# Tuning a minibinder against a response regulator

The binder covers a helix near the start of the target's chain, together with neighboring loops and the beginning of a later helix. This surface mixes hydrophobic and charged side chains and belongs to a two-component response regulator from Hyphomicrobiales.

Target sequence: MIVIVDNRELVTDGYQSLFAREGVSAAGFSAEEFQDWISTAPEADLSAVEGFLLGDFDERASSTRTIRSRSKAPMIALSESRNLDNTLDLFAAGIDDVVAKPVHVKEILARVGAIRRRESSEAAKTVTGEIAIYQDGRDAEVAGKPLALPRRERRILEYLVANKGRRVSKQQLFSAIYGIFDENVEENVIESHISKLRKKLKMRLGYDPVSSKRYLGYGIGVE

Starting 64-residue minibinder: MSPLERRFYDSLAEFRRAAGDPGADPQDILRIFRRTLSLYERAVAADLIDMDEGSSMLLEVIYI

Predicted structure:
């Protein structure tokens, strides 16, 4: 999911629609709505955010610091300004990129992807229990041995491990794997992939590492 | 040009005029923009306009 912050509803509506054409979900906020949301948002909701787009508004540098305190997702500022001090303040606050308006959604997605790949390389692998996820695209290791998985099951495992210690909703999983606007795929399809993944993990580990609670979702490393 | 493609360009032109008018009702501007988005989606689905070129046109107008 991409979060878009701009006080102009035309901008948030426009980007939401254009991201939908790329198969990417987006949520639009005014600056005030965003400040309220980012302050109280559950960690599970924040982990579903793949990137933040910050339009021109007062307190953008402050908002950048707030986002960075709670999320590692890429932050891109959209700017008409060529003011060096404002740009330096944004980078000092933790912004990942500053780009001139207008910017095509494909360029935004490419920049978000590039930043995420760079951060993933810094974290070479992520481990939870006996499960290791590698950022270079090799198979996950489960109980010290590679486990080949179908693409959908692999993406689910990677998402759960990336969110270790937290429950994620079925909707968050569906959005991360299929996108919000995939009208040809029902949310229930994700349950079939999760069931197959859990069976394979249980066969390798001798126990089911995926916790599920009705209406609360799925997690690894949760009670 | 097809009727759907013409409707998209006509709607985009109406939007530019409304967005540039300080006296225009903001809710009317938003309504025109949402209609223009709907026409864009239909025109792209029908292969009448290029998706990336249409996106660029829409993005230019939202910052008026």
């Amino acid at each position: 999911m991409i979060v878009i912050v701009d006080n102009r509803e035309l901008v948030t509506d426009g980007y939401q629609s254009l991201f939908a054409r790329e198969g990417v979900s987006a949520a639009g906020f005014s600056a005030e709505e965003f400040q309220d949301w980012i302050s109280t948002a559950p960690e599970a909701d924040l982990s579903a955010v793949e990137g933040f787009l910050l339009g021109d508004f007062d307190e953008r540098a402050s908002s950048t610091r707030t986002i960075r305190s709670r999320s590692k997702a890429p932050m891109i500022a959209l700017s008409e300004s060529r003011n060096l001090d404002n740009t330096l303040d944004l980078f000092a606050a933790g912004i990942d990129d500053v780009v001139a308006k207008p910017v095509h959604v494909k360029e935004i997605l490419a920049r978000v992807g590039a930043i995420r790949r760079r951060e993933s390389s810094e974290a070479a692998k992520t481990v939870t229990g006996e499960i290791a996820i590698y950022q270079d695209g090799r198979d996950a290791e489960v109980a010290g041995k590679p486990l080949a998985l179908p693409r959908r099951e692999r993406r689910i495992l990677e998402y759960l491990v990336a969110n270790k210690g937290r429950r994620v909703s079925k909707q968050q999983l569906f959005s991360a794997i299929y996108g919000i606007f995939d009208e040809n795929v029902e949310e229930n399809v994700i349950e079939s992939h999760i069931s197959k993944l859990r069976k394979k993990l249980k066969m390798r580990l001798g126990y089911d590492p995926v916790s599920s609670k009705r209406y609360l979702g799925y997690g690894i490393g949760v009670e | 040009m097809s009727p759907l493609e013409r409707r998209f360009y006509d709607s985009l032109a109406e939007f530019r005029r409304a967005a540039g008018d300080p006296g225009a009702d903001p809710q009317d501007i938003l309504r025109i923009f949402r209609r223009t988005l709907s026409l864009y989606e239909r025109a792209v689905a029908a292969d009448l306009i290029d998706m990336d070129e249409g996106s660029s046109m829409l993005l230019e107008v939202i910052y008026i």

All structures and changes in binding here come from computation, not experiment. Each step makes one mutation in the best design so far and is judged against that design.

## 1. Y40R

What happens when arginine replaces Tyr40 in binder helix 2?

The variant ranks far worse. Tyr40 rests against target Leu18, whereas the arginine variant has no reliable pose. A charged group probably covers leucine less well than an aromatic ring does.

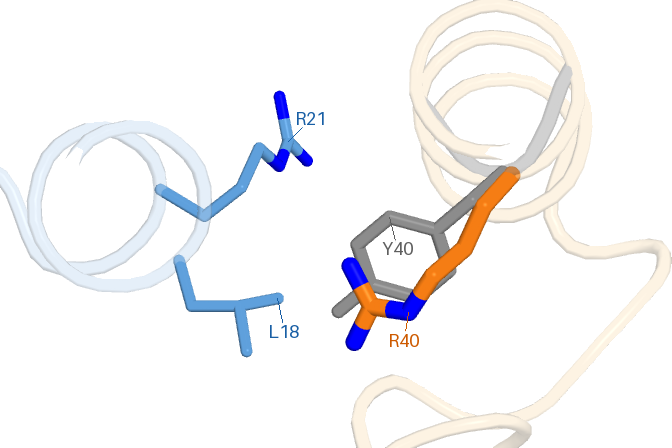
Y40R overlaid on the earlier pose, with the old side chain gray, the new one orange, and target Leu18 and Arg21 blue. Only one of the repeated predictions is pictured each time, with dashes for its possible hydrogen bonds; the discussion ignores those that don't recur across predictions.

## 2. E60L

How does leucine fare in place of Glu60 in binder helix 3?

Predicted binding is reduced. Glu60 only grazes target Pro102, yet with leucine the binder's placement becomes uncertain. So faint a contact does not explain the loss.

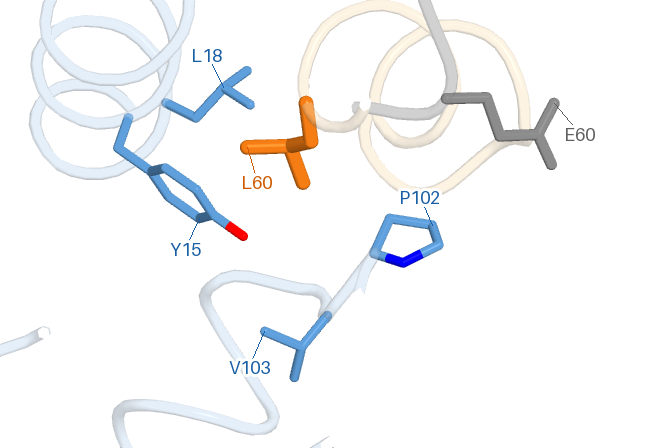
E60L overlaid on the earlier pose, with target Tyr15, Leu18, Pro102 and Val103.

## 3. L37Q

What if Leu37 in binder helix 2 becomes glutamine?

The predicted effect is negative. Leucine lies against target Ser17, while the glutamine variant cannot be placed with confidence. The position seems to prefer a nonpolar side chain.

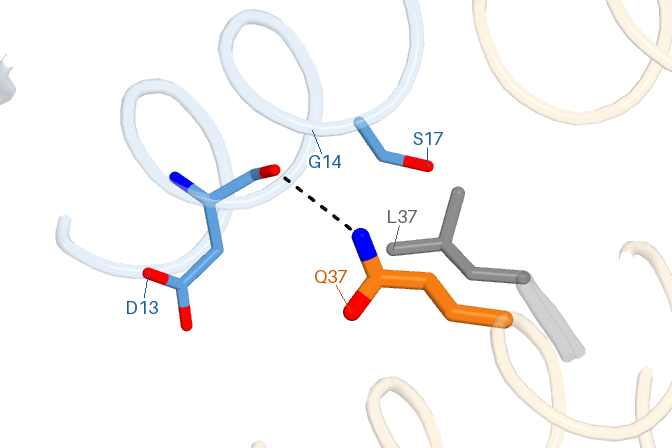
L37Q with target Asp13, Gly14 and Ser17.

## 4. E60Q

What follows from giving binder position 60 a glutamine?

Predicted binding is essentially unchanged. Glutamine brushes target Pro102 as glutamate does, though binder Ile62 loses contact with target Leu10. Together with step 2, this suggests that polarity matters more here than charge.

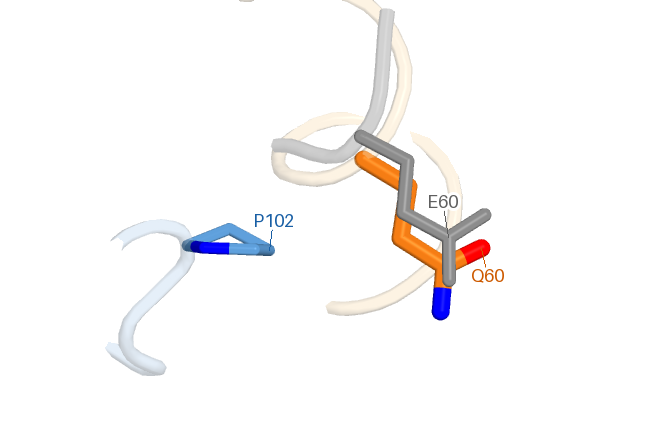
E60Q with target Pro102.

## 5. R7E

What does reversing the charge of Arg7 in binder helix 1 do?

The variant ranks about the same, and the starting design stays in place. Neither arginine nor glutamate touches the target consistently, which probably explains the tolerance.

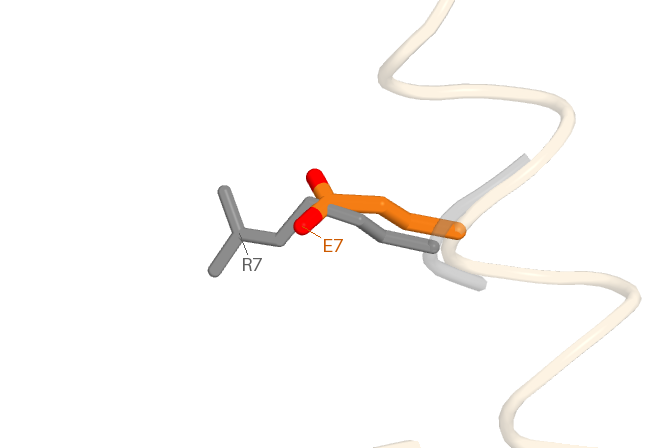
R7E, with no target residue near enough to show.

## 6. F33K

How does lysine compare with Phe33 in binder helix 2?

It is expected to reduce affinity sharply. The ring covers target Leu10 and Gly14, and no dependable pose emerges with lysine. Glycine leaves room for a large neighbor, but filling that space with lysine would probably bury a charge.

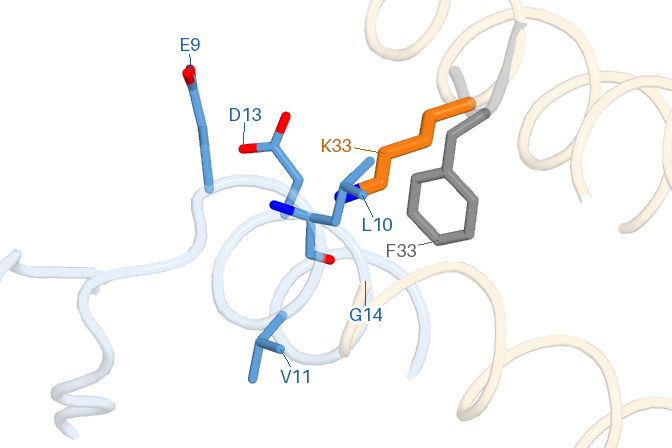
F33K overlaid on the earlier pose, with target residues including Leu10 and Gly14.

## 7. Y63F

What happens when Tyr63 in binder helix 3 loses its hydroxyl to become phenylalanine?

Predicted binding is greatly improved, and Y63F is carried forward. The ring keeps its contacts with target Val11, Lys101 and Pro102 and adds Tyr15 and Leu78. This largely nonpolar pocket probably favors a ring with no hydroxyl to strip of water.

Elsewhere, binder Gln27 gains a hydrogen bond to target Glu9, and binder Leu30 meets target Asp13. Binder Ile62 trades target Tyr15 for Gly14, while binder Arg34 and Leu37 lose their respective links to target Glu9 and Ser17.

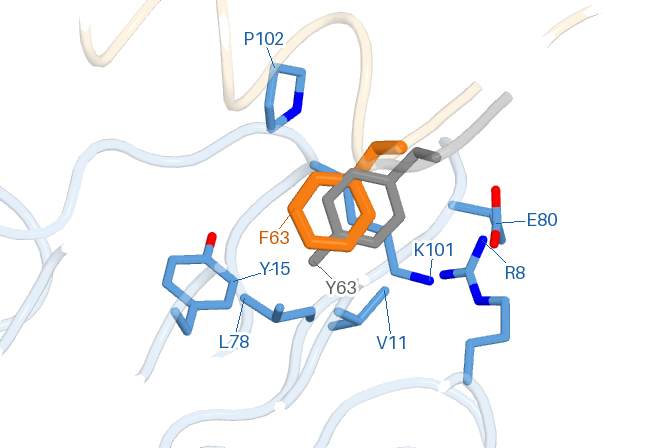
Y63F with target residues including Val11, Tyr15, Leu78, Lys101 and Pro102.

## 8. S55Q

What comes of lengthening Ser55 in binder helix 3 to glutamine?

The variant ranks better, so S55Q joins Y63F in the best design so far. Serine simply rests against target His104. Glutamine touches target Leu18, His104 and Val105, and hydrogen-bonds to His104 and the Val105 backbone. Its extra reach appears to bring both packing and polar partners within range.

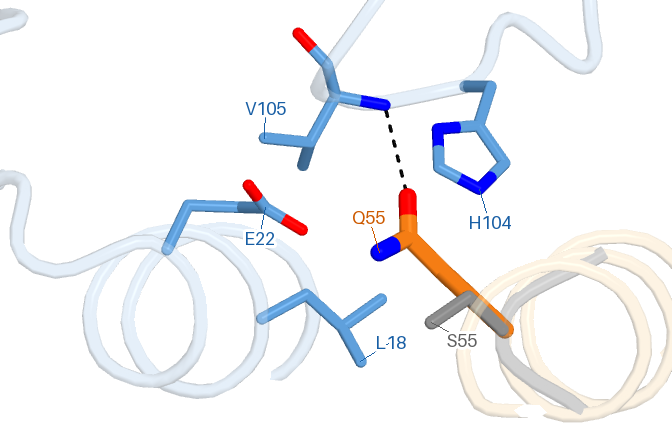
S55Q with target Leu18, Glu22, His104 and Val105.

## 9. E41P

What if proline replaces Glu41 in binder helix 2?

The predicted effect is strongly negative. Both residues touch target Arg21, but other contacts shift, and binder Phe63 loses target Leu78. Proline lacks the backbone hydrogen that helices use for bonding, so it may distort helix 2. It also removes a negative charge beside the arginine.

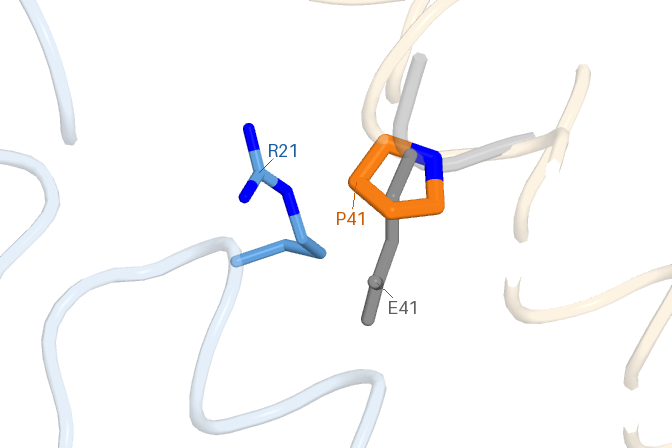
E41P with target Arg21, the old binder overlaid on the new pose.

## 10. D52Q

How does the design respond to glutamine in place of Asp52 in binder helix 3?

It ranks worse. Aspartate forms a salt bridge with target Lys106, although it also lies near the like-charged target Glu22. Glutamine still touches Lys106 and hydrogen-bonds to target His104, but the salt bridge is gone. That loss apparently outweighs any relief from repulsion.

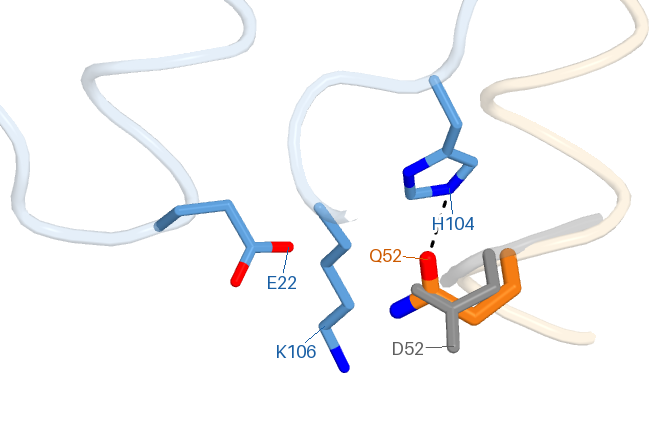
D52Q with target Glu22, His104 and Lys106.

## 11. F63G

What is the effect of changing binder Phe63 to glycine?

Predicted binding is greatly reduced. The ring's contacts with target Val11, Tyr15, Leu78, Lys101 and Pro102 give way to glancing ones with Arg8 and Glu80. The pocket is presumably left empty, and glycine may also loosen the helix end.

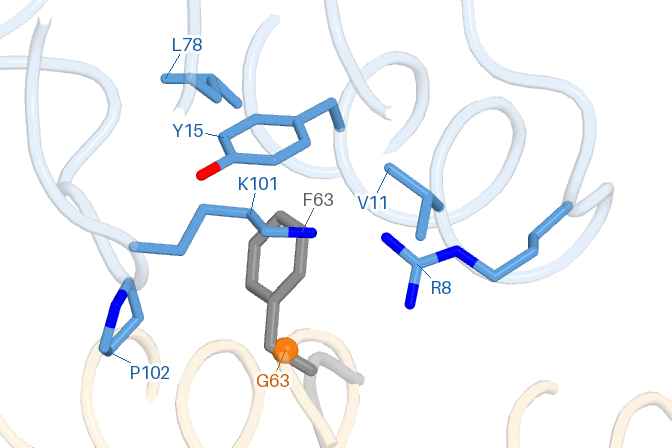
F63G with target Arg8, Val11, Tyr15, Leu78, Lys101 and Pro102.

## 12. L48E

What happens when Leu48, in a binder loop, becomes glutamate?

The variant ranks far worse. Neither residue makes lasting contact with the target, and the contact shifts along binder helix 2 offer no clear explanation. Leucine may help hold the binder's own fold together.

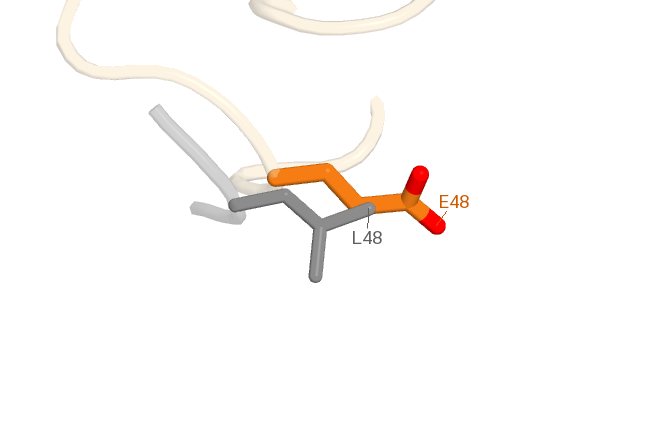
L48E, with no target residue near enough to show.

## 13. L59Y

How does tyrosine fare in place of Leu59 in binder helix 3?

It is expected to reduce affinity substantially. Leucine nestles against target Tyr15 and Leu18, whereas the tyrosine variant finds no convincing pose. The larger, hydroxyl-bearing ring probably fits this space poorly.

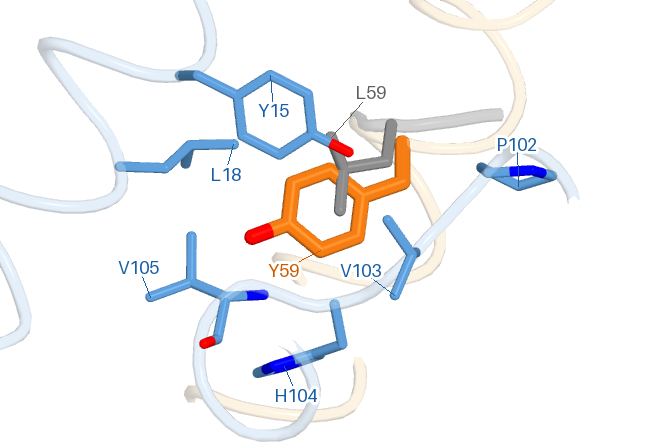
L59Y overlaid on the earlier pose, with target residues including Tyr15, Leu18 and His104.

## 14. L30K

What does exchanging Leu30 in binder helix 2 for lysine do?

The predicted effect is strongly negative. Leucine contacts target Glu9 and Leu10. Lysine forms salt bridges with target Glu9 and Asp13 but gives up Leu10. The new charge pairs, which compete with water, seem unable to repay the lost hydrophobic packing.

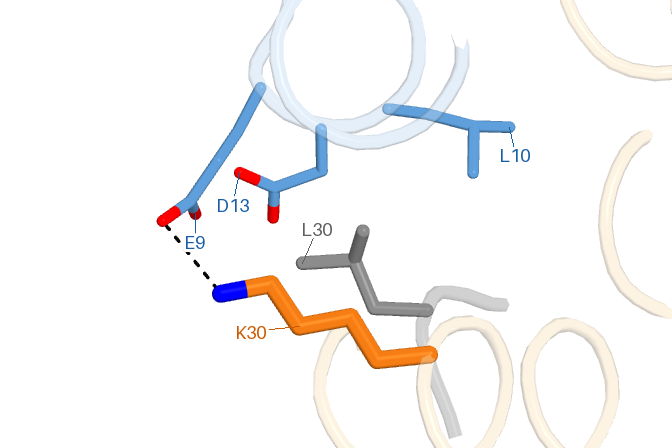
L30K with target Glu9, Leu10 and Asp13.

## 15. I62E

What if Ile62 in binder helix 3 becomes glutamate?

Predicted binding is sharply reduced. Isoleucine sits against target Leu10 and Val11, with a backbone hydrogen bond to target Arg8. With glutamate the pose is uncertain, plausibly because a carboxylate is costly to bury on this nonpolar patch.

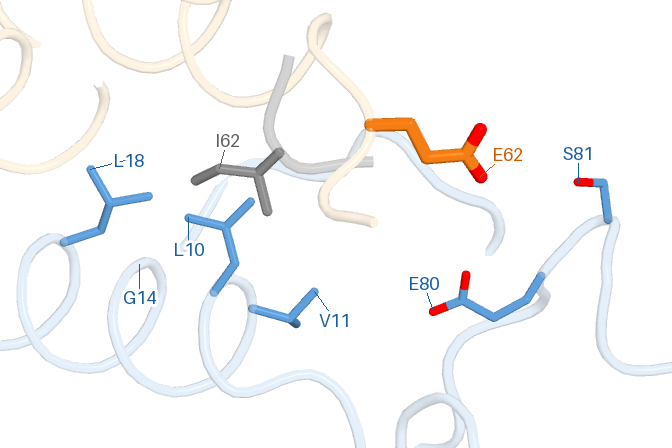
I62E with target residues including Leu10, Val11, Gly14 and Glu80.

## 16. L30M

How does methionine compare with binder Leu30?

It ranks about the same and is not retained. Methionine keeps target Glu9 and Leu10 and adds Asp13, while binder Arg34 regains its salt bridge to Glu9. The contrast with lysine suggests that nonpolar cover for Leu10 is what counts.

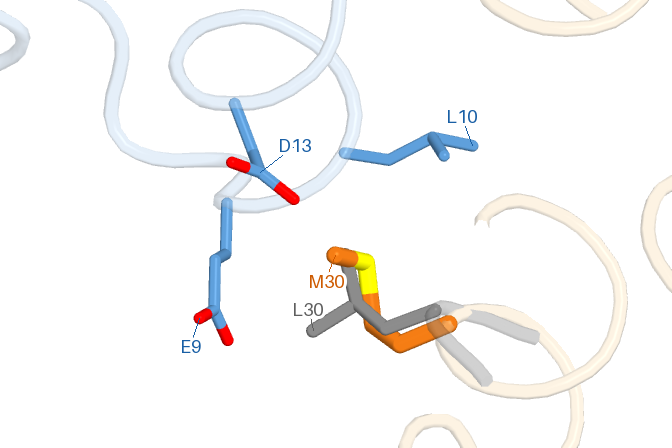
L30M with target Glu9, Leu10 and Asp13.

## 17. L37F

What follows from replacing binder Leu37 with phenylalanine?

The mutation is expected to enhance affinity and is carried forward. By this stage leucine only skims target Ser17 and Leu18, whereas phenylalanine presses against both and reaches target Arg21. The larger nonpolar side chain probably fills a gap, consistent with glutamine's poorer showing in step 3.

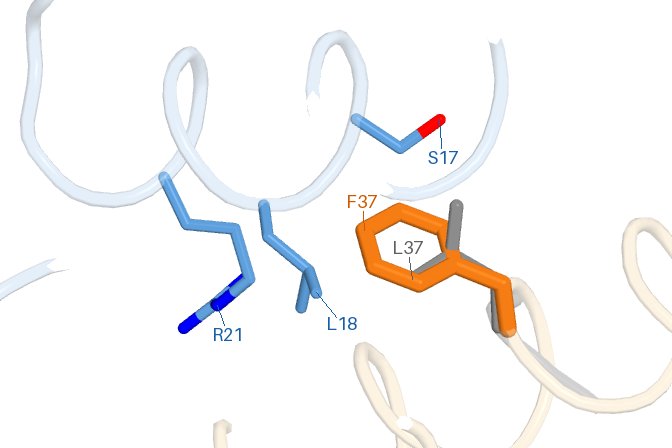
L37F with target Ser17, Leu18 and Arg21.

## 18. I62M

What happens when binder Ile62 becomes methionine?

Predicted binding is about unchanged, so isoleucine stays. Methionine keeps target Leu10 and gains Gly14, while losing Val11 and the backbone hydrogen bond to Arg8. Unlike glutamate, another hydrophobic residue seems able to make an even trade.

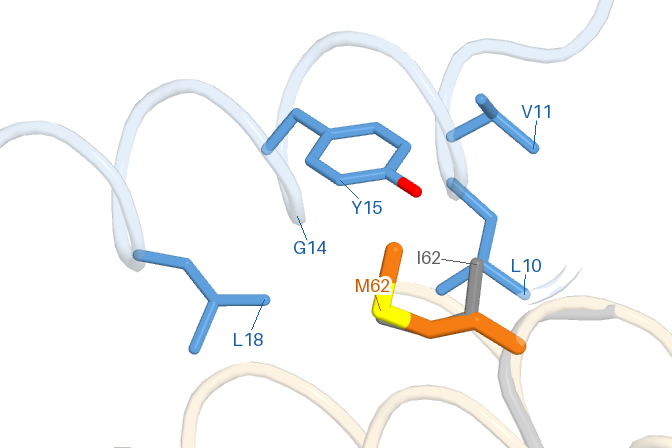
I62M with target Leu10, Val11, Gly14, Tyr15 and Leu18.

## What this target wants from a binder

The best design overall carries L37F, S55Q and Y63F. It ranks far better than the start, and its interface is predicted with confidence.

Final sequence: MSPLERRFYDSLAEFRRAAGDPGADPQDILRIFRRTFSLYERAVAADLIDMDEGQSMLLEVIFI

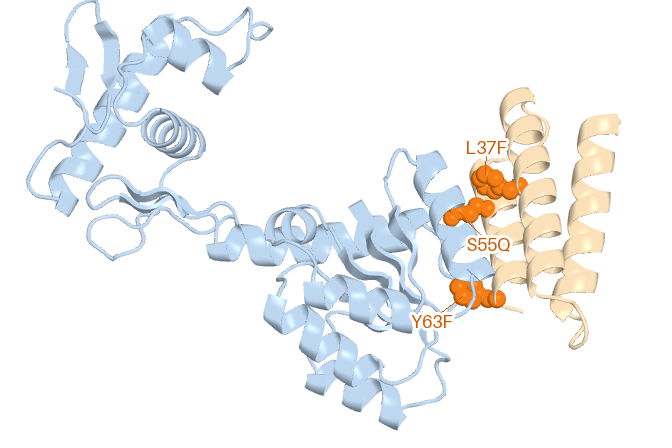
The final complex, with the target pale blue, the binder pale orange, and the side chains from L37F, S55Q and Y63F as orange spheres.

The predictions favor a hydrophobic face built from binder helices 2 and 3. On helix 2, leucine or methionine at position 30 and phenylalanine at 33 cover target Leu10, while binder Phe37 and Tyr40 lie over the stretch from target Ser17 to Arg21. On helix 3, Leu59 meets target Tyr15 and Leu18, position 62 takes isoleucine or methionine, and binder Phe63 fills the pocket around target Val11 and Leu78.

Around this face, they favor well-placed polar groups: binder Gln55 for target His104 and the Val105 backbone, binder Asp52 for target Lys106, and binder Glu41 for target Arg21.

They disfavor the charged replacements tried at binder positions 30, 33, 40, 48 and 62, even where new salt bridges form. They also weigh against glutamine at 37 or 52, proline at 41, tyrosine at 59, leucine at 60, and either glycine or tyrosine at 63.